# Editing a nanobody against ferrous iron transport protein A

The target is ferrous iron transport protein A from Bacillota, possibly one domain of the full protein.

Target sequence, numbered from its first residue: MGRLRKRKGNAVAAEHKSLADSHVGDRGQISGFSTYEPKKIRKLMSLGIYPGLLIRLLQVFPAYVFQVGFTQFAVDREIAQEIQVTLTADRP

Starting nanobody, also numbered sequentially along the chain: QVQLQESGGGLVQAGGSLRLSCAASGRTSSTGVMGWFRQAPGKEREFVAAVVWSSGLTYYADSVKGRFTISRDNAKNTVFLQMNSLKPEDTAVYYCAGQDVDIIRLNAGLYEYWGKGTQVTVSS

Every structure and every outcome below was computed from predicted complexes, not measured at the bench.

## E112D

Carrying E112D, the binder was predicted to form an interaction with the target about as strong as that of the parent sequence, meaning the best design so far (here, the starting nanobody). Position 112 lies late in CDR3. Neither the original Glu112 nor the new Asp112 made a steady contact with the target. The swap kept the negative charge and shortened the side chain, which fits so small an effect. The parent sequence stayed as it was.

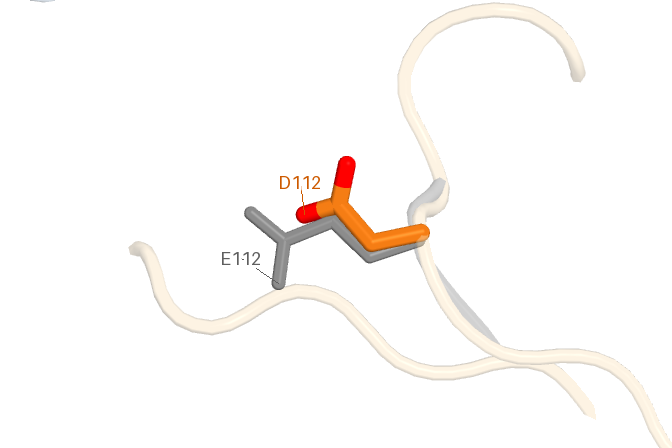
Close-up of E112D, with the old side chain in gray and the new one in orange; target residues would be blue, but none is close enough to be drawn. Here and below, any dashes link polar atoms that lie close in one sampled model; some don't hold up in repeat predictions, and the text doesn't count them.

## V52I and S54R

V52I and S54R together were a predicted gain for binding. Both positions are in CDR2, and neither had a steady contact before. Afterwards, Ile52 lightly grazed the target's Asp76, while Arg54 formed a salt bridge with the target's Glu78. Pairing a positive side chain with an acidic one probably helped, though the two mutations were never separated. The shift had a price: the binder's Asp102 lost its salt bridge with the target's Lys43 and ended up near Asp76, a like charge. Both mutations were carried forward.

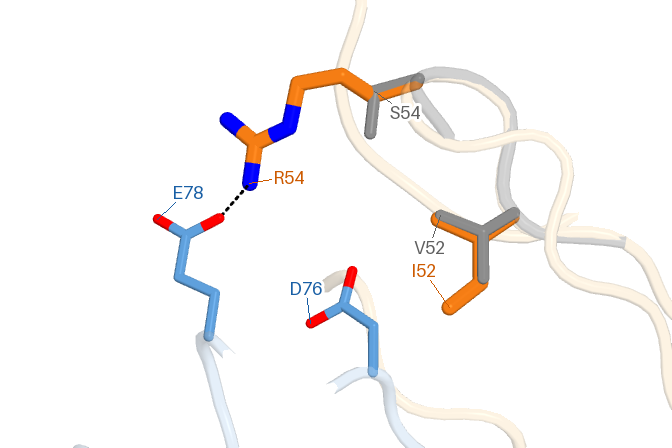
Close-up of V52I and S54R, with the old binder laid onto the new pose and the target's Asp76 and Glu78 drawn.

## I104G

The binder with I104G was predicted to underperform the parent sequence by a wide margin. Ile104, in the middle of CDR3, had paired backbone to backbone with the target's Ala74 and rested its side chain against the same residue. With Gly104, the model no longer placed the binder with any confidence. Glycine has no side chain to offer, so the loss of hydrophobic bulk is a likely reason. The mutation was dropped.

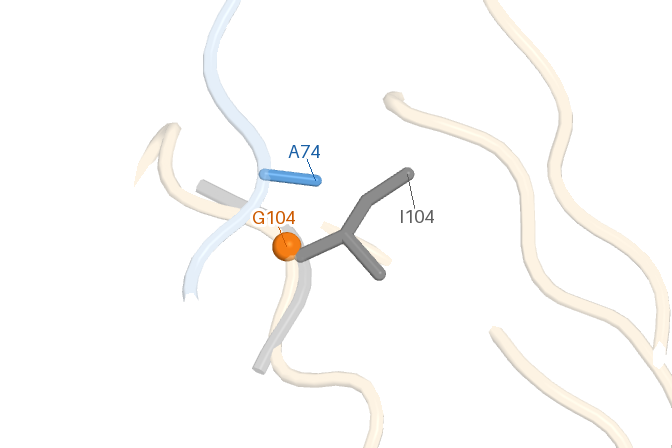
Close-up of I104G, with the target's Ala74 drawn.

## L110G

Carrying L110G, the binder was predicted to form a stronger interaction with the target than the parent sequence did. This CDR3 position had no steady target contact either before or after the change. Elsewhere, Asp102 was no longer crowded against the target's Asp76, and Leu106 lost its packing on Phe73. These contacts do not clearly explain the gain. L110G was carried forward.

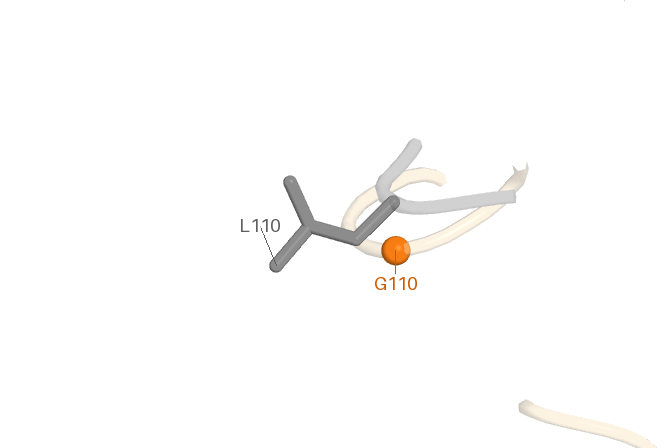
Close-up of L110G, with no target residue close enough to be drawn.

## Q99L

Q99L was a predicted gain for binding. Gln99, at the start of CDR3, had only brushed the target's Leu47; Leu99 packed firmly against it. Replacing a polar side chain with a greasy one beside a leucine is a plausible reason for the improvement. Around it, Ser55 gained a hydrogen bond to the target's Asp76, Asp102 packed on Ile79 and Ile103 reached Leu44, while Val101 let go of Leu47. Q99L joined the parent sequence.

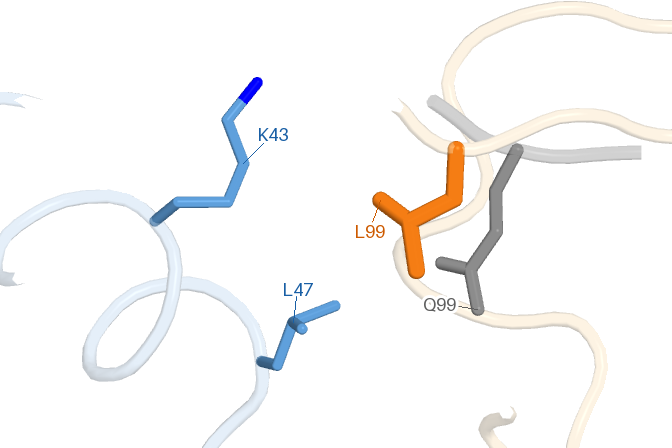
Close-up of Q99L, with the target's Lys43 and Leu47 drawn.

## I104D and N107S

The binder with I104D and N107S was predicted to fall far short of the parent sequence. Ile104 still had its backbone pairing and packing at the target's Ala74, whereas Asn107 made only light contact with Phe70, Thr71 and Gln72. With both CDR3 mutations in place, no reliable binding pose emerged. A charged aspartate is a poor stand-in for a hydrophobic isoleucine, which may account for much of the damage, but the pair was tested only together. Neither mutation was kept.

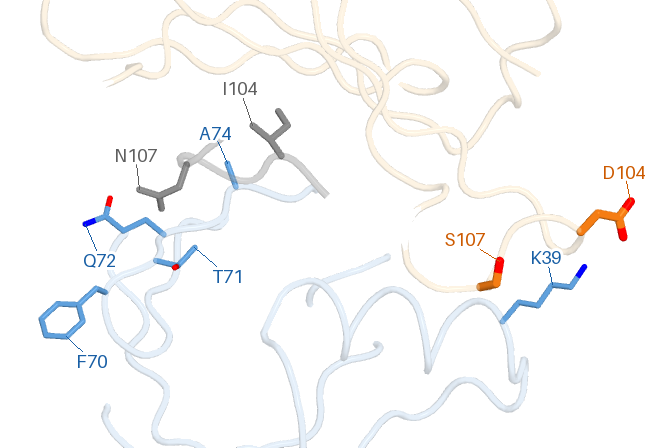
Close-up of I104D and N107S, with the variant laid onto the earlier design's pose and the target's Lys39, Phe70, Thr71, Gln72 and Ala74 drawn.

## G110L

Carrying G110L, the binder was predicted to form an interaction with the target that matched that of the parent sequence. This mutation restored the original leucine, now in a background containing Leu99. Gly110 had just touched the target's Leu47, and Leu110 packed on it. The extra contact brought no clear predicted benefit, perhaps because Leu99 already covered the same residue. Gly110 stayed.

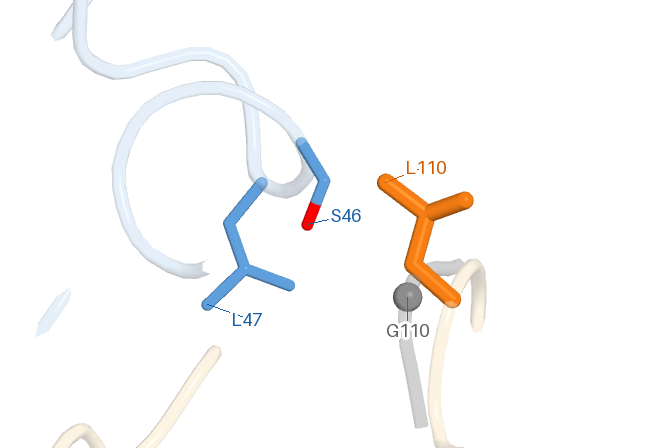
Close-up of G110L, with the target's Ser46 and Leu47 drawn.

## Y59L and D102M

Y59L and D102M together were a large predicted loss for binding. In CDR2, Tyr59 had packed on the target's Val65 and Ala74; Leu59 kept only Val65. In CDR3, Asp102 had packed on Ile79 while sitting near the like-charged Glu78; Met102 merely skimmed Ile79. Some contacts appeared, including Val101 on Leu47, but Leu57 lost Val75, Ile103 lost Ile79 and Arg105 lost its hydrogen bond to Thr71. The smaller reach of leucine at 59 may have contributed, though the pair cannot be untangled. The parent sequence was unchanged.

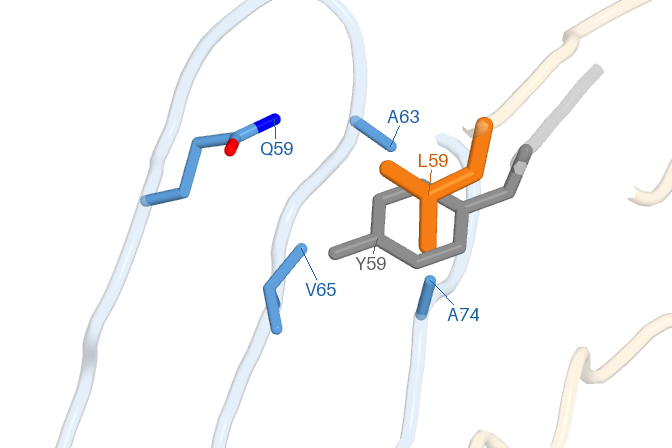
Close-up of Y59L, with the target's Gln59, Ala63, Val65 and Ala74 drawn.

## L99G

The binder with L99G was predicted to underperform the parent sequence. Leu99 had packed on the target's Leu47, and Gly99 left that contact empty. Together with the result for Q99L, this suggests that a hydrophobic side chain here is worth having. Leu99 was retained.

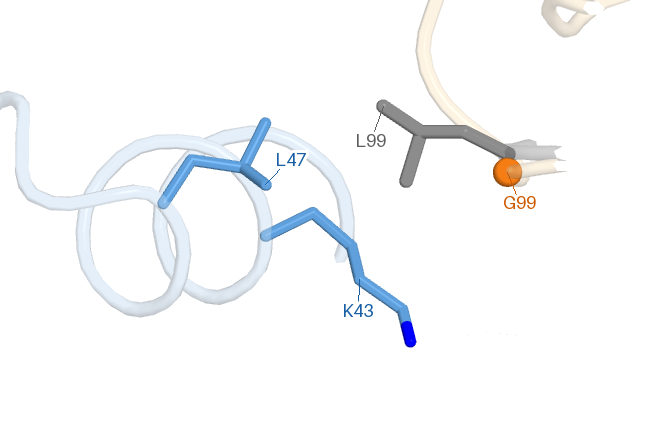
Close-up of L99G, with the target's Lys43 and Leu47 drawn.

## I104V

Carrying I104V, the binder was predicted to form a weaker interaction with the target than the parent sequence did. Val104 kept both the backbone pairing with the target's Ala74 and the packing against it. Farther off, Ser55 lost its hydrogen bond to Asp76 and Leu57 lost its packing on Val75. Valine is slightly smaller than isoleucine, so a less complete fit is a reasonable inference. Ile104 remained.

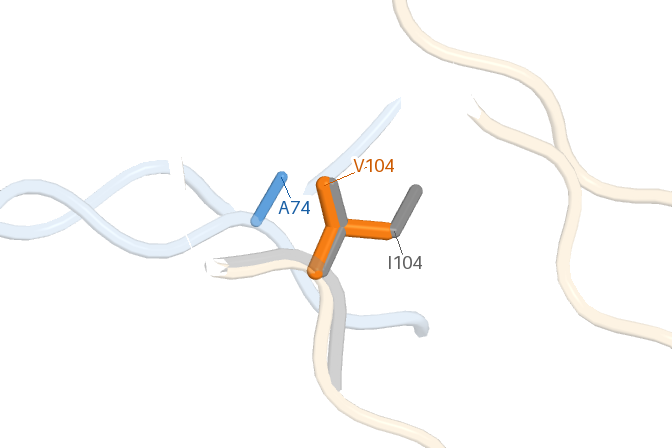
Close-up of I104V, with the target's Ala74 drawn.

## I103Y and L106Y

I103Y and L106Y together were a large predicted loss for binding. Ile103 had nestled among the target's Leu44, Leu47, Phe73, Val75 and Ile79, while Leu106 had paired with Gln72 through its backbone and packed on it. With two tyrosines in CDR3, the model could not settle on a trustworthy pose. Tyrosine is bulkier and more polar than isoleucine, so it may suit the greasy pocket around 103 badly, but the test does not say which mutation did the harm. Both were dropped.

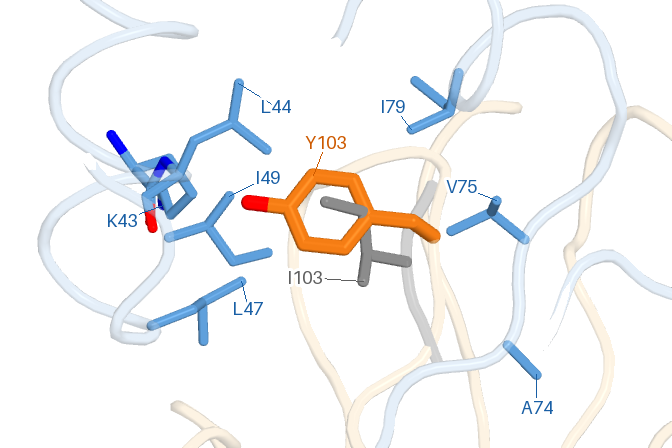
Close-up of I103Y, with the variant laid onto the earlier design's pose and the target's Lys43, Leu44, Leu47, Ile49, Ala74, Val75 and Ile79 drawn.

## Y59F

The binder with Y59F was predicted to match the parent sequence. Phe59 packed on the target's Val65 and Ala74, just as Tyr59 had. The two side chains differ only by a hydroxyl, which therefore seems dispensable here. The salt bridge between Arg54 and the target's Glu78, absent from the parent's steady contacts, also reappeared without a clear gain. Tyr59 stayed.

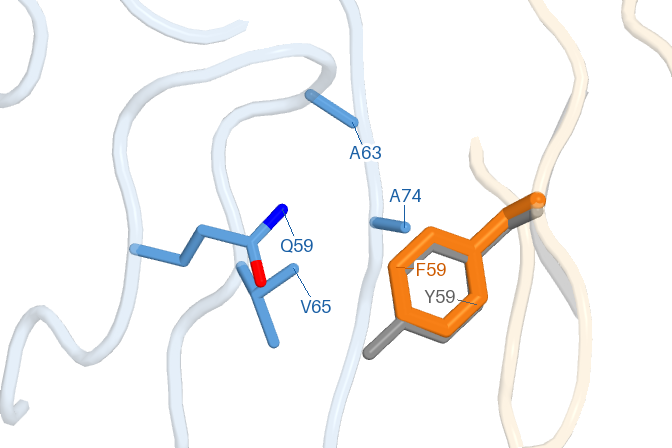
Close-up of Y59F, with the target's Gln59, Ala63, Val65 and Ala74 drawn.

## L106F

Carrying L106F, the binder was predicted to form an interaction with the target about equal to that of the parent sequence. Phe106 kept the backbone pairing with the target's Gln72 and spread its packing from Gln72 to Val65, Phe73 and Ala74. Arg105 also picked up Leu47. A larger aromatic ring naturally touches more, but the added contacts did not translate into a better prediction. Leu106 was kept.

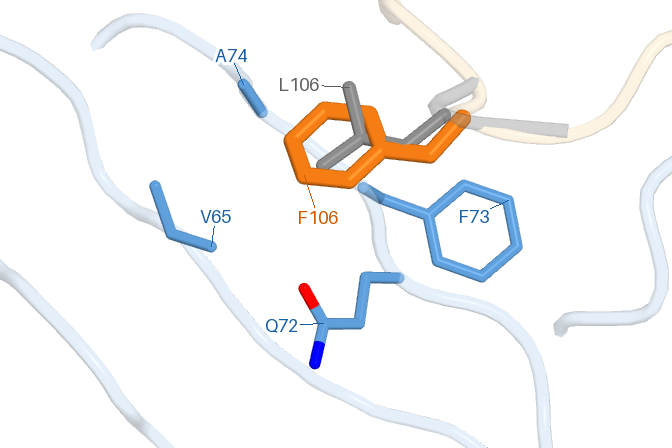
Close-up of L106F, with the target's Val65, Gln72, Phe73 and Ala74 drawn.

## D102E

D102E was predicted to be binding-neutral. Asp102 had packed on the target's Ile79 with the like-charged Glu78 nearby. Glu102 still packed on Ile79, and the close approach to Glu78 was gone. Charge was preserved, which may be why so little changed. Asp102 stayed.

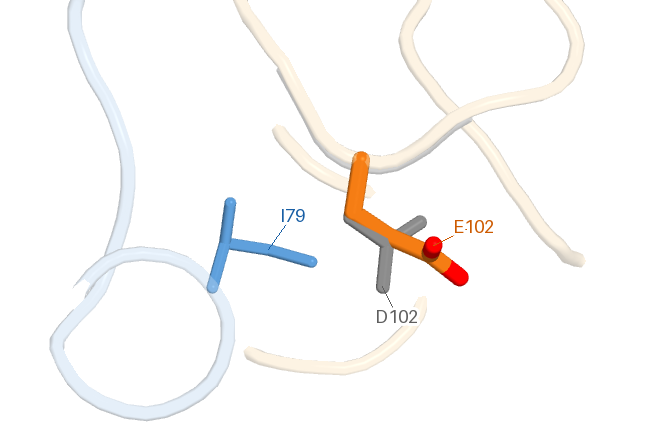
Close-up of D102E, with the target's Ile79 drawn.

## S55T

The binder with S55T was predicted to match the parent sequence. Ser55, in CDR2, had a hydrogen bond to the target's Asp76. Thr55 kept it and added packing against the same residue, and Arg54 again bridged to Glu78. Both side chains carry a hydroxyl, consistent with the similar result. Ser55 was left in place.

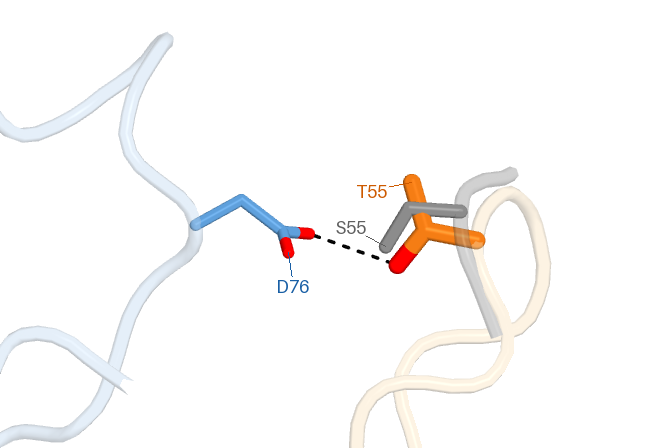
Close-up of S55T, with the target's Asp76 drawn.

## V101Y

Carrying V101Y, the binder was predicted to form an interaction with the target on a par with that of the parent sequence. Val101 had packed on the target's Lys43, while the larger Tyr101 reached Lys40, Lys43, Leu44 and Ile79. In exchange, Asp102 lost Ile79 and Ile103 lost Leu44, so the new contacts may simply have replaced old ones. Val101 remained.

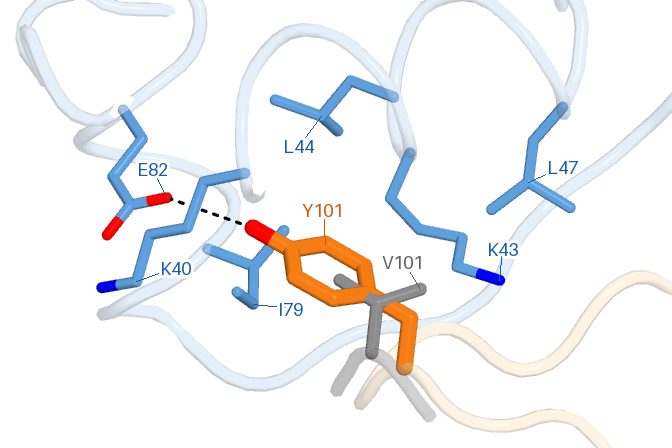
Close-up of V101Y, with the target's Lys40, Lys43, Leu44, Leu47, Ile79 and Glu82 drawn.

## L57V and Y59L

L57V and Y59L together were a predicted loss for binding. Leu57 had packed on the target's Ala63, Val75 and Asp76; Val57 lost Val75. Leu59 again held Val65 but not Ala74. Arg54 regained Glu78, yet Ile103 lost Ile79 and Arg105 lost its hydrogen bond to Thr71. Two smaller side chains probably covered the CDR2 side less well, though their shares are unknown. Neither was adopted.

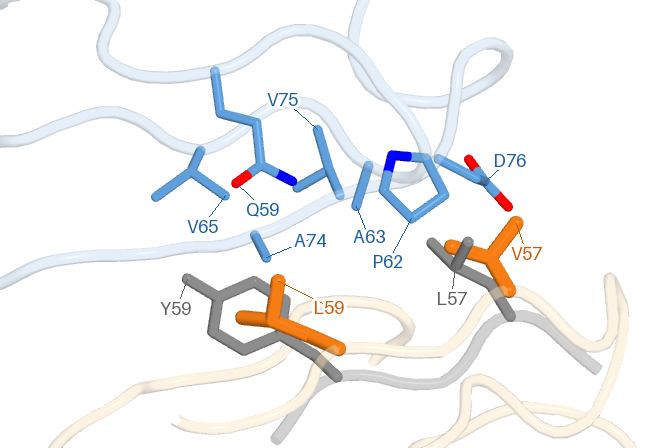
Close-up of L57V and Y59L, with the target's Gln59, Pro62, Ala63, Val65, Ala74, Val75 and Asp76 drawn.

## I103L

The binder with I103L was predicted to match the parent sequence. Leu103 kept packing on the target's Phe73 and Val75 but gave up Leu44, Leu47 and Ile79. Leucine is as hydrophobic in character as isoleucine, which may explain why the shorter contact list cost little. Ile103 stayed.

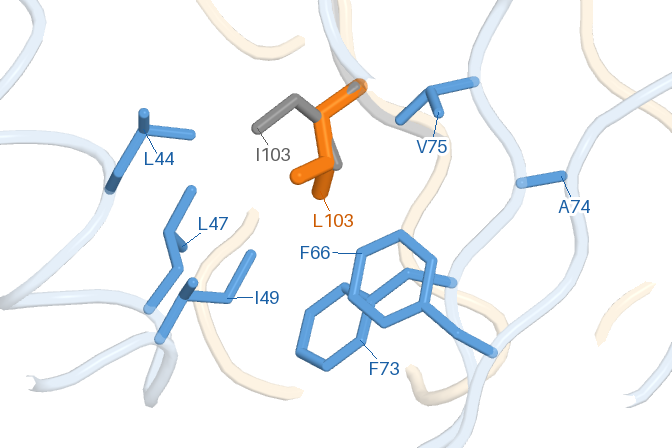
Close-up of I103L, with the target's Leu44, Leu47, Ile49, Phe66, Phe73, Ala74 and Val75 drawn.

## V33T

Carrying V33T, the binder was predicted to form an interaction with the target that matched that of the parent sequence. Position 33, in CDR1, had no steady target contact with either side chain, so a neutral result is unsurprising. Val33 was kept.

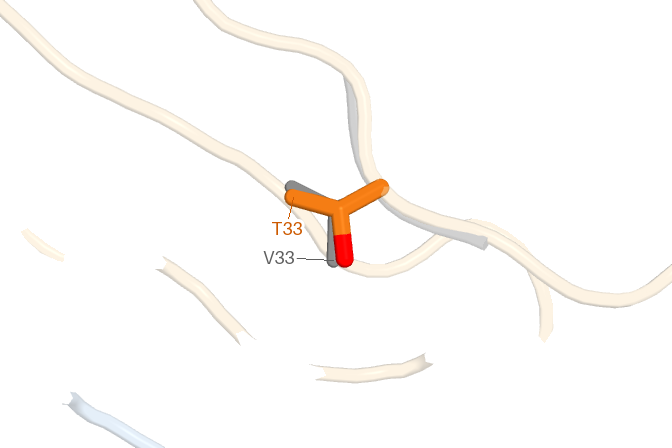
Close-up of V33T, with no target residue close enough to be drawn.

## The resulting design

The best design overall carried V52I, S54R, Q99L and L110G, and was predicted to bind far better than the starting nanobody: QVQLQESGGGLVQAGGSLRLSCAASGRTSSTGVMGWFRQAPGKEREFVAAVIWRSGLTYYADSVKGRFTISRDNAKNTVFLQMNSLKPEDTAVYYCAGLDVDIIRLNAGGYEYWGKGTQVTVSS

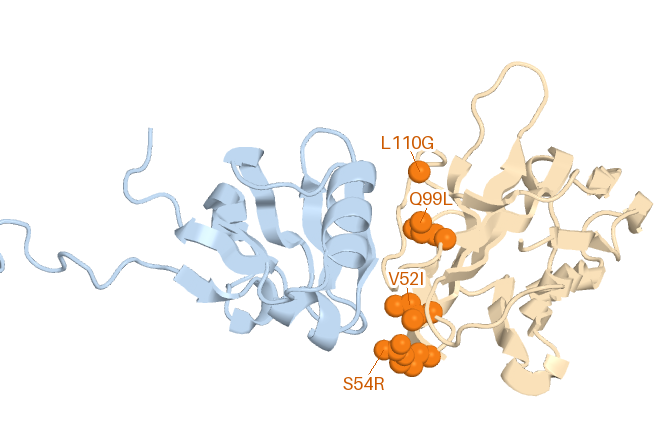
The whole final complex, with the target in pale blue, the binder in pale orange and the side chains that differ from the start as orange spheres.

## What this target wants from a binder

The predictions favor a hydrophobic CDR3 core with a supporting CDR2 edge. Position 104 is the most sensitive single site tested: isoleucine beside the target's Ala74 did best, valine was worse and glycine far worse. Position 99 favors leucine against Leu47 over glutamine or glycine. Position 103 accepts isoleucine or leucine facing the target's greasy patch, and 106 accepts leucine or phenylalanine beside Gln72. Tyrosine at both 103 and 106 is best avoided.

In CDR2, an aromatic ring at 59 suits Val65 and Ala74, with or without its hydroxyl. Leucine there appeared only in losing pairs, so its own cost is uncertain, as is that of valine at 57. Serine or threonine at 55 can hydrogen-bond to Asp76. Arginine at 54 can reach Glu78, but that salt bridge came and went, and its benefit was never isolated from V52I.

Acidic side chains are tolerated at 102, and at 112, where Glu112 meets Lys43 in the final model. Position 110 is less settled: glycine helped before Q99L, but leucine did equally well after it. The broader lesson is that more contacts did not reliably mean a better prediction. Preserving the hydrophobic fit around Leu47, Phe73 and Ala74 looks like the safer guide.